User: The target is a thiamine-binding protein domain-containing protein from Emiliania huxleyi, possibly just one domain of it. Which site does the binder, an antibody Fv, address?

Target sequence: MSLIADIQVVPSPTGTEADCFKHVNAAIAVITASGLKHSVGALGTTVEGRADAVWRVAREAFDACLKSGAEKELMYLKLYRGDHTQPASVPKRREAPPDERPPRGRPPKGKACVPSLGRAGWVAAD

Starting Fv: VH: QVQLKQSGPGLVQPSQSLSITCTVSGFSPIYLVAHWVRQSPGKGLEWLGVIFSDGEKLYNTPFTSRLSINKDNSKSQVFFKMNSLQSNDTAIYYCARAKGTETEEFDYWGQGTLVTVSA VL: DILLTQSPVILSVSPGERVSFSCRASQSVGLYLHWYQQRTNGSPRLLIKYAKELVDGIPSRFSGSGSGTDFTLSINSVESEDIADYYCQQSDDLPLTFGAGTKLELK

Predicted starting complex, target first:
């Protein structure tokens, strides 16, 4: 049976000084490597697949943040199970550019990271 | 450019162990999920088991007592071992890559290893 | 275990004809059904994934349809290189299972 999940990880911290979304991106990397149909959105990542695969990916995404170095973590998980014809529920692939994944590395001069529960990215430092 | 290259063919005596090495190139071994499938005239294509990217394993129920799958990421190798072979274990054994760590469509296969168990 | 029943056992066609392969599952597998080609002395080759998705590098004469329990692989104009065995495989539940195959031959 097919399952759709929306997975939002909120690790604390979200990354390191040199790579401030390192831990969030570690979770996204797990989802990407899964091969499951997915879409990285502003707040979370939607995935679709066989139920045991979706549950495992959610667990592994949560674990990836902690293994990457996060001290603690909140995960929001929204699940849907229903009769649907794949692949219309989640896009099979994106042409390019890719999804809304957080940036990597150190913030540029004059920028700061967006707080963990919002959209990951750079904002003007104040 | 992904390739799965299997160790050569083997003649195996009854009750002995079978060992096959699958060497992977063109793909990062830390994301590798490798399945083993055999093909025989009597049973066709038969799924044997899997080793996931994190090293967890699942074996098809008839083989749980005698099958061992392991991997060594530093060598980009997956190891298949099956004990106590009988004549009905004669088959071509394949390693196959799942495209994703949680999917089971096999986009790359090894060349196959013919294993003959004498009666 | 989910049983996949392929029919017919053998398909004999002339070059240029359209041919269809049937695969029926003992229970619904949704779209988690994949098709493989295996030429003599070759390894299986993935043609169609998730019932309908053509794999990159596979000729467009191949197509797949169906969902649930009834699935079809089609070749709209058979070529001599298509002589092979064709297998379906489900990935909805463990253990993963394959059909017994359909042999395609030319008249």
């Amino acid at each position: 049976m097919s399952l759709i999940a929306d997975i939002q990880v909120v690790p604390s911290p979200t990354g390191t000084e040199a790579d401030c979304f390192k831990h969030v991106n570690a979770a996204i990397a797990v989802i990407t490597a899964s091969g499951l149909k997915h879409s990285v959105g502003a707040l979370g990542t939607t995935v679709e697949g066989r139920a045991d695969a979706v549950w495992r990916v959610a667990r592994e995404a949560f674990d990836a943040c902690l293994k990457s170095g996060a001290e603690k973590e909140l995960m929001y998980l929204k699940l849907y199970r229903g009769d649907h014809t794949q692949p219309a529920s989640v896009p099979k692939r994106r042409e390019a550019p890719p999804d809304e994944r957080p940036p990597r590395g150190r913030p540029p001069k004059g920028k700061a990271c967006v707080p963990s529960l919002g959209r990951a990215g750079w904002v003007a430092a104040d | 450019q992904v390739q799965l290259k299997q160790s050569g063919p083997g003649l195996v005596q009854p009750s002995q162990s079978l060992s096959i090495t699958c060497t992977v190139s063109g793909f990062s071994p830390i994301y590798l999920v490798a399945h083993w499938v055999r093909q025989s005239p009597g049973k066709g294509l038969e799924w044997l088991g899997v080793i996931f990217s994190d090293g967890e394993k699942l074996y098809n129920t008839p083989f749980t007592s005698r099958l061992s799958i392991n991997k060594d990421n530093s060598k980009s190798q997956v190891f298949f071992k099956m004990n106590s072979l009988q004549s009905n274990d004669t088959a071509i054994y394949y390693c196959a890559r799942a495209k994703g760590t949680e999917t089971e469509e096999f986009d790359y296969w090894g060349q196959g290893t013919l294993v003959t168990v004498s009666a | 275990d989910i049983l996949l029943t392929q029919s017919p056992v053998i398909l004999s066609v002339s070059p240029g004809e359209r041919v269809s392969f049937s695969c029926r599952a003992s229970q619904s597998v949704g779209l988690y059904l994949h098709w493989y080609q295996q030429r003599t002395n070759g390894s299986p080759r993935l043609l169609i994934k998730y019932a309908k998705e053509l794999v990159d590098g596979i000729p467009s004469r191949f197509s797949g349809s169906g969902s649930g329990t009834d699935f079809t692989l089609s070749i709209n104009s058979v070529e001599s290189e298509d002589i092979a065995d064709y297998y379906c495989q489900q990935s909805d539940d463990l253990p993963l299972t394959f059909g017994a195959g359909t042999k395609l031959e030319l008249k």

Expert: The site spans two helical stretches, around A33 and R56, and neighbouring strands and loops. Every structure and outcome here is computed, not measured. Numbering runs sequentially along each chain; H: and L: mark heavy and light residues, and target residues have no prefix. Each step is compared with the parent, the best design so far.

User: Step 1 makes L:L31I and L:Y32V in CDR-L1, and L:D92T in CDR-L3.

Expert: The starting Fv has no reliable pose, so their original contacts are unknown. The predicted effect is negative. The variant also lacks a dependable placement, leaving the cause unclear.

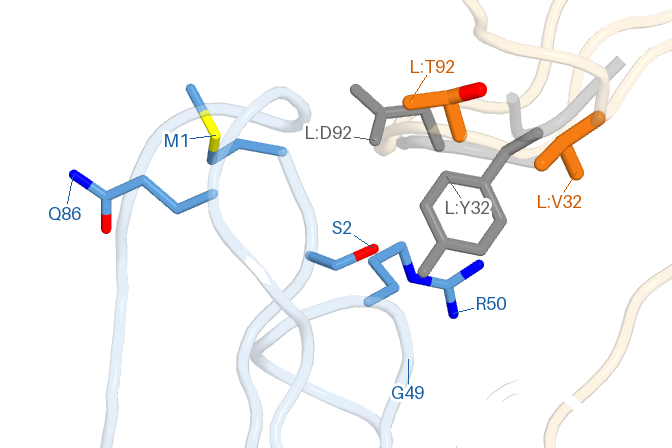
L:Y32V and L:D92T near M1, S2 and R50, with old side chains gray, new ones orange and target residues blue. Dashes in these pictures mark polar contacts in a single prediction; some don't hold up in repeat predictions, and the text doesn't count them.

User: What about H:E102L and H:E104P in CDR-H3, with L:E53Q in CDR-L2?

Expert: None of these glutamates has an assignable partner. The variant comes out behind in the prediction, still without a settled pose to explain why.

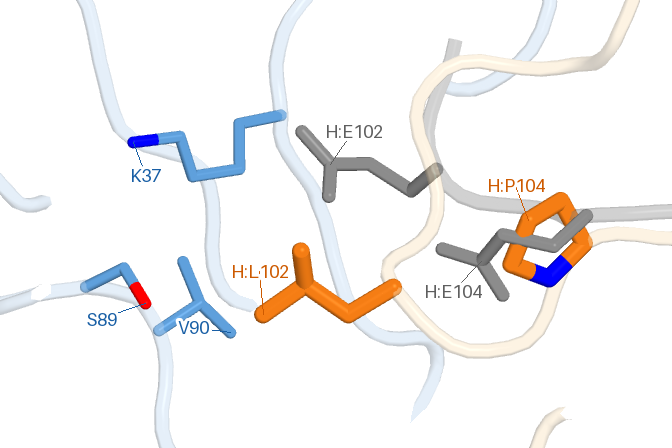
H:E102L and H:E104P with K37, S89 and V90, the old binder overlaid on the new pose.

User: Step 3 pairs L:G30D with L:S91A.

Expert: Again, the old contacts are unknown. Predicted affinity increases, and this becomes the parent. A credible pose emerges, with L:D30 grazing M1 and the L:A91 backbone hydrogen-bonding to R50. The pair may help seat the light chain, though neither mutation can be credited alone.

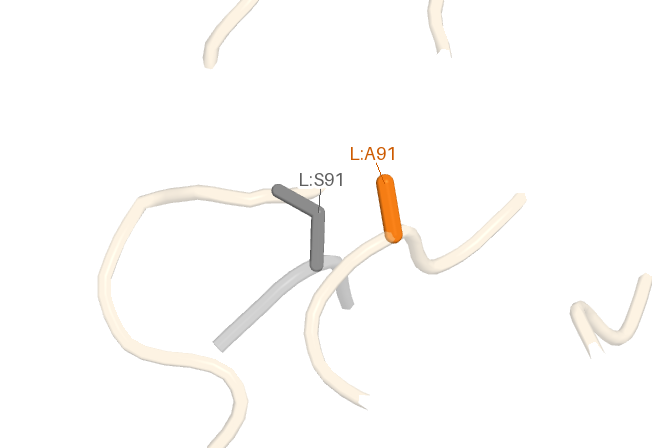
L:S91A, with no target residue close enough to draw.

User: Next come H:G100S, H:T101S and L:D92S.

Expert: H:G100 skims A33, S34 and G35. H:T101 rests against A33 and forms backbone-to-backbone hydrogen bonds with A33 and S34, while L:D92 brushes R50. The combination is predicted to be damaging, and the pose becomes uncertain. Altering CDR-H3 where it meets the helix end may be responsible.

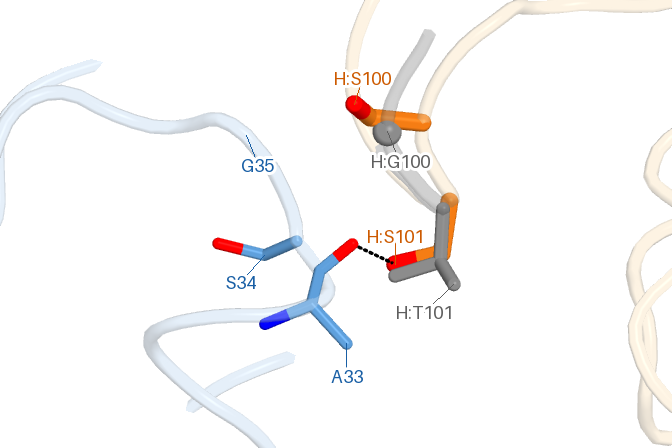
H:T101S and H:G100S beside A33, S34 and G35.

User: And H:D54T, H:G100Q and L:A91V?

Expert: H:D54, in CDR-H2, lies near the like-charged E60; H:G100 borders the helix end; L:A91 bonds to R50 through its backbone. Predicted affinity decreases sharply, and no reliable pose remains. Added bulk at H:100 or L:91 could disturb the loops.

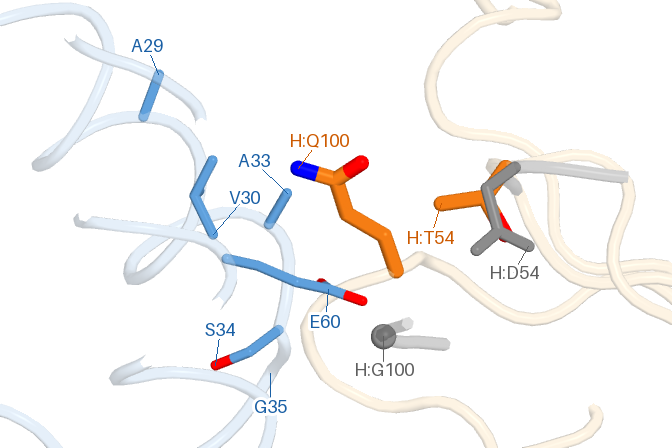
H:G100Q and H:D54T overlaid on the parent's pose, near A33, S34, G35 and E60.

User: Step 6 combines H:Y31H with H:G100S.

Expert: H:Y31, in CDR-H1, lies against A33, which H:G100 also skims. The predicted effect is strongly negative, with no trustworthy placement. Histidine offers less nonpolar surface, and serine restricts the backbone more than glycine; either could matter.

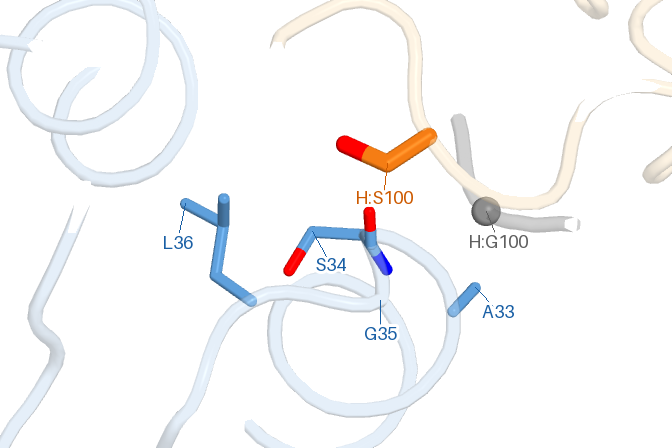
H:G100S overlaid on the parent's pose, beside A33 through L36.

User: What does L:D30Y do alone?

Expert: The aspartate makes only glancing contact with M1. The mutation is predicted to be severely damaging, and the pose is no longer dependable. So light a contact hardly explains this, but a small acidic residue may suit the target's N-terminal region better than a bulky ring.

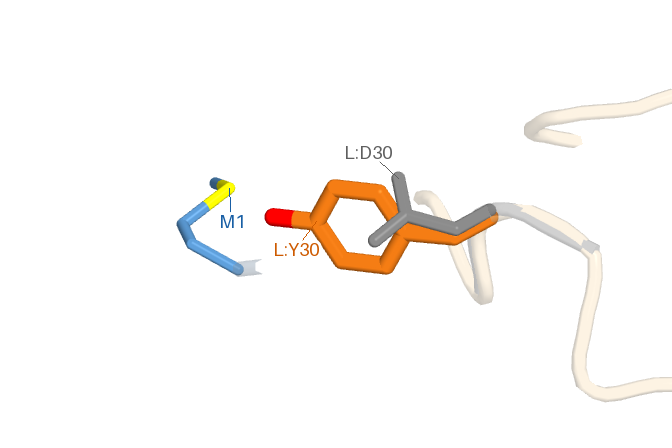
L:D30Y overlaid on the parent's pose, near M1.

User: Step 8 brings H:D54N, H:G100E and H:E104D.

Expert: H:D54 sits near E60, H:G100 edges the helix, and H:E104 forms a salt bridge with R50. This variant falls far behind in the prediction and has no clear pose. Aspartate might be too short for the bridge, but the glycine changes too.

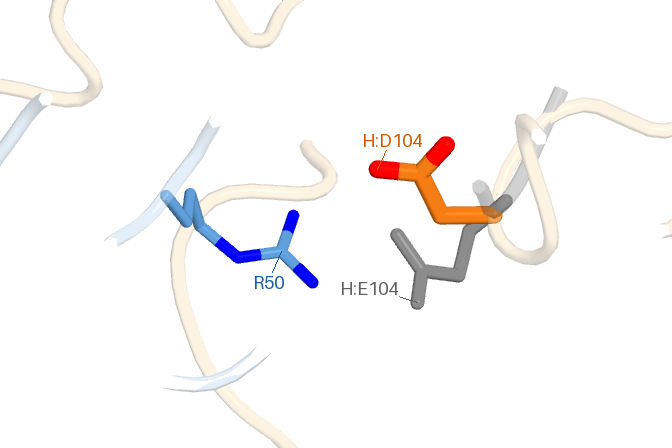
H:E104D overlaid on the parent's pose, beside R50.

User: How about H:G100Y with H:T103W?

Expert: Both old residues meet G35, the threonine more closely. Predicted affinity decreases greatly, and the placement turns uncertain. Two large rings may crowd a loop that runs close to the target's backbone.

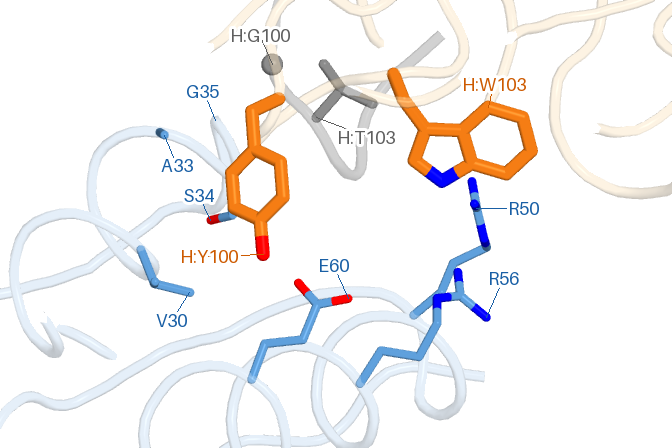
H:G100Y and H:T103W overlaid on the parent's pose, near A33, S34, G35 and R50.

User: Step 10 is H:D54N by itself.

Expert: The aspartate's negative charge lies near that of E60. The mutation is predicted to be tolerated, with no real gain, so the parent stays. Asparagine finds no consistent partner. The repulsion apparently costs little, and step 8's loss more likely involves its other mutations.

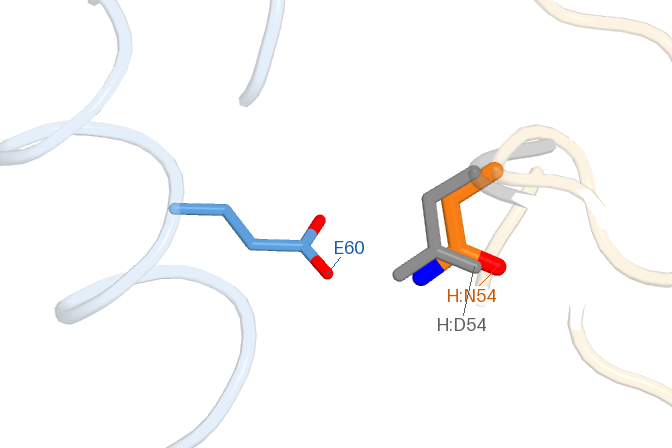
H:D54N near E60.

User: What of H:G100E with L:Y32K?

Expert: H:G100 borders A33 through G35, while L:Y32 lies against R50 and hydrogen-bonds to its backbone. The predicted effect is heavily negative, leaving no reliable pose. Every variant replacing H:G100 has lost out, suggesting a need for glycine's smallness or flexibility, although it is never changed alone.

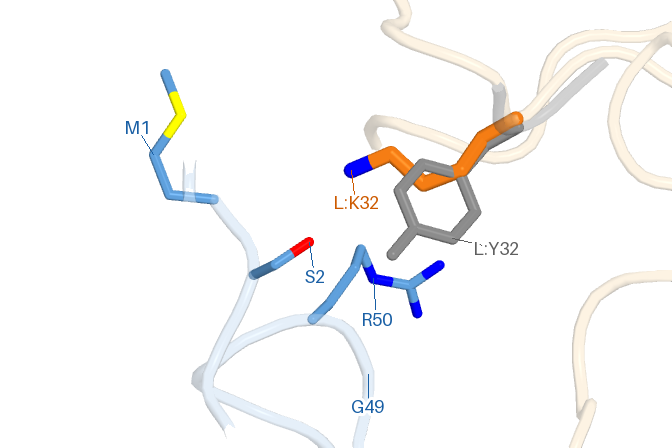
L:Y32K overlaid on the parent's pose, near M1, S2, G49 and R50.

User: Step 12 makes only H:E102L.

Expert: The glutamate contacts S34, L36, A53, R56 and V57, with a backbone hydrogen bond to S34. It forms a salt bridge with R56 but also approaches E60. Predicted affinity increases greatly, making this the parent.

Leucine keeps the backbone bond and nestles against S34, R56 and V57. H:D54 and H:E56 now pair with R56, and H:T101 gains a hydrogen bond to the A33 backbone. Leucine probably suits this partly nonpolar patch, avoiding a sheltered charge near E60 while CDR-H2 satisfies the arginine. Step 2 included the same mutation, but with other changes and on a different parent.

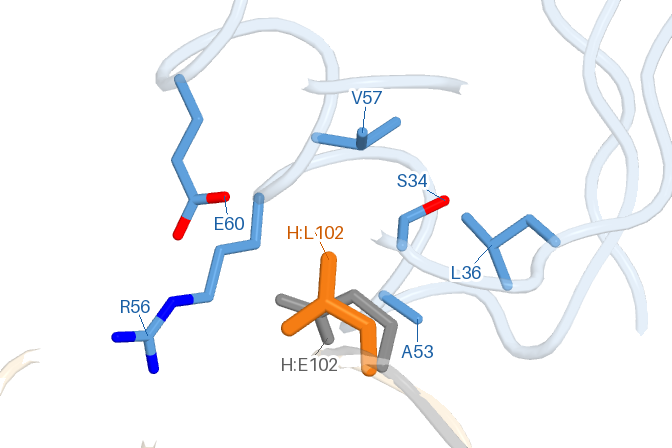
H:E102L among S34, L36, A53, R56, V57 and E60.

User: Then H:Y31W, H:D107L and L:L94F?

Expert: H:Y31 contacts A33; neither H:D107 in CDR-H3 nor L:L94 in CDR-L3 touches the target consistently. The set is predicted to be advantageous and is carried forward.

H:W31 covers A29, V30 and A33, L:F94 lies against R50 and D52, and H:L107 remains without a partner. H:F52 gains contact with R56, while H:D54 switches its salt bridge from R56 to R59 and sits near E60. Broader aromatic packing is a plausible reason, though no mutation is isolated.

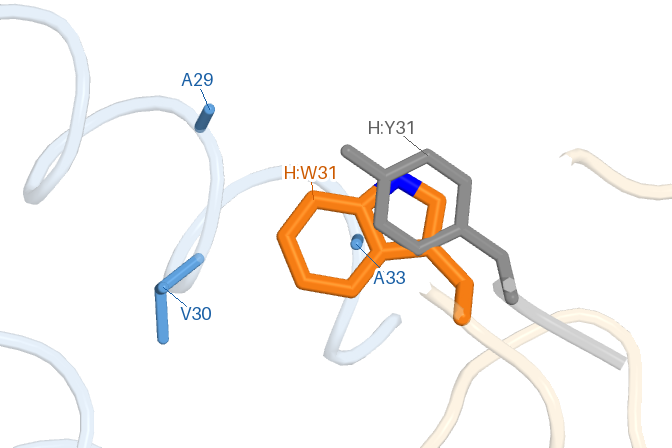
H:Y31W beside A29, V30 and A33.

User: Step 14 tries L:Y32R.

Expert: The tyrosine now contacts S2, G49 and R50, hydrogen-bonding to S2 and the backbones of the other two. Predicted affinity is essentially unchanged, and the parent is retained.

Arginine keeps the S2 bond and R50 packing, and bonds to the M1 backbone. H:D54 regains its R56 bridge and H:T103 reaches L36, but L:D30 loses its bond to the S2 backbone. These exchanges seem to balance, so a ring is apparently not essential here.

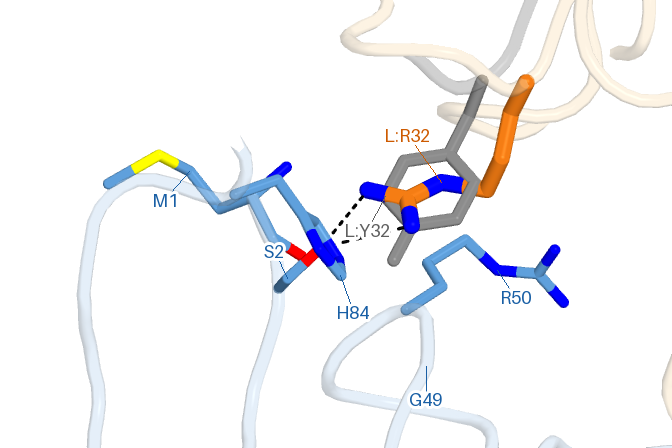
L:Y32R near M1, S2, G49 and R50.

User: And H:T103I with L:D92E?

Expert: H:T103 rests on G35, and L:D92 hydrogen-bonds to the M1 backbone. The predicted effect is neutral, so the parent stands. Both replacements keep those contacts, though L:Y32 loses its packing against G49. Similar shape at H:103 and the same charge at L:92 probably preserve their roles.

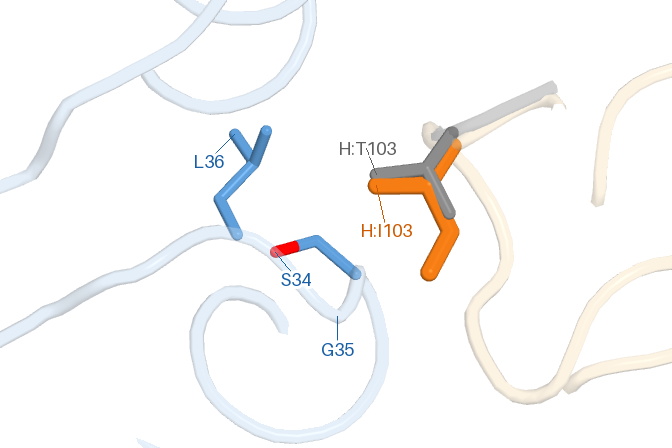
H:T103I beside S34, G35 and L36.

User: Step 16 pairs H:T101N with H:L102Q.

Expert: H:T101 lies against A33, H:L102 against S34, R56 and V57, and both form backbone hydrogen bonds to the helix end. The pair comes out behind in the prediction.

Those bonds survive, and glutamine keeps leucine's contacts while adding a hydrogen bond to R56. However, H:N101 no longer packs against A33, nor H:T103 against G35. The extra polar bond may not repay the lost nonpolar fit, though either mutation could be responsible.

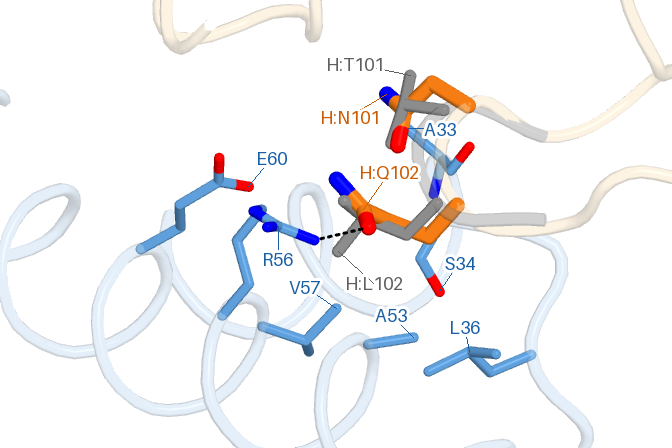
H:T101N and H:L102Q near A33, S34, R56 and V57.

User: Which design is best overall?

Expert: The one from step 13, carrying H:Y31W, H:E102L, H:D107L, L:G30D, L:S91A and L:L94F. It comes out far ahead of the start in the prediction, with a confidently modelled interface.

Its sequence: VH: QVQLKQSGPGLVQPSQSLSITCTVSGFSPIWLVAHWVRQSPGKGLEWLGVIFSDGEKLYNTPFTSRLSINKDNSKSQVFFKMNSLQSNDTAIYYCARAKGTLTEEFLYWGQGTLVTVSA VL: DILLTQSPVILSVSPGERVSFSCRASQSVDLYLHWYQQRTNGSPRLLIKYAKELVDGIPSRFSGSGSGTDFTLSINSVESEDIADYYCQQADDFPLTFGAGTKLELK

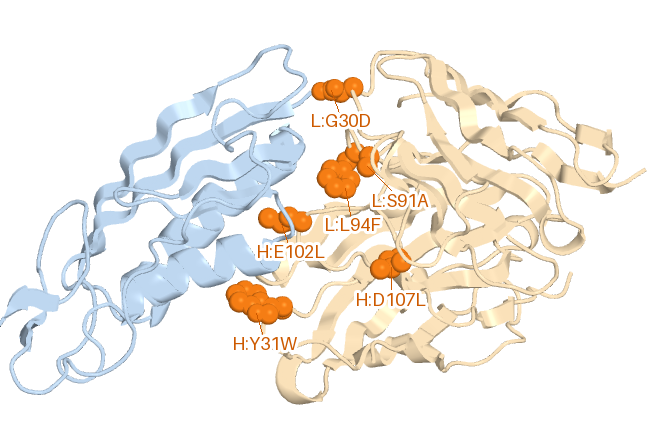
The whole final complex, with the target pale blue, the binder pale orange and side chains that differ from the start as orange spheres.

User: What does this target want from a binder?

Expert: The predictions favor a CDR-H3 that bonds backbone to backbone with A33 and S34. That means glycine at H:100, threonine at H:101, threonine or isoleucine at H:103 and, most clearly, leucine at H:102 against R56 and V57.

Around this core, they favor acidic partners for the arginines: H:E104 for R50, H:E56 for R56 and R59, and H:D54 for R59, though H:D54 proves replaceable in an earlier parent. Aromatics supply packing, with H:W31 on A29, V30 and A33, H:F52 on R56, and L:F94 on R50 and D52. The target's N-terminus is met by aspartate at L:30, tyrosine or arginine at L:32, and an acidic residue at L:92.

The clearest things to avoid are glutamate at H:102 and tyrosine at L:30. Replacing H:G100, putting a large ring at H:103 and shortening H:E104 also look unfavorable, but that evidence comes only from combined mutations.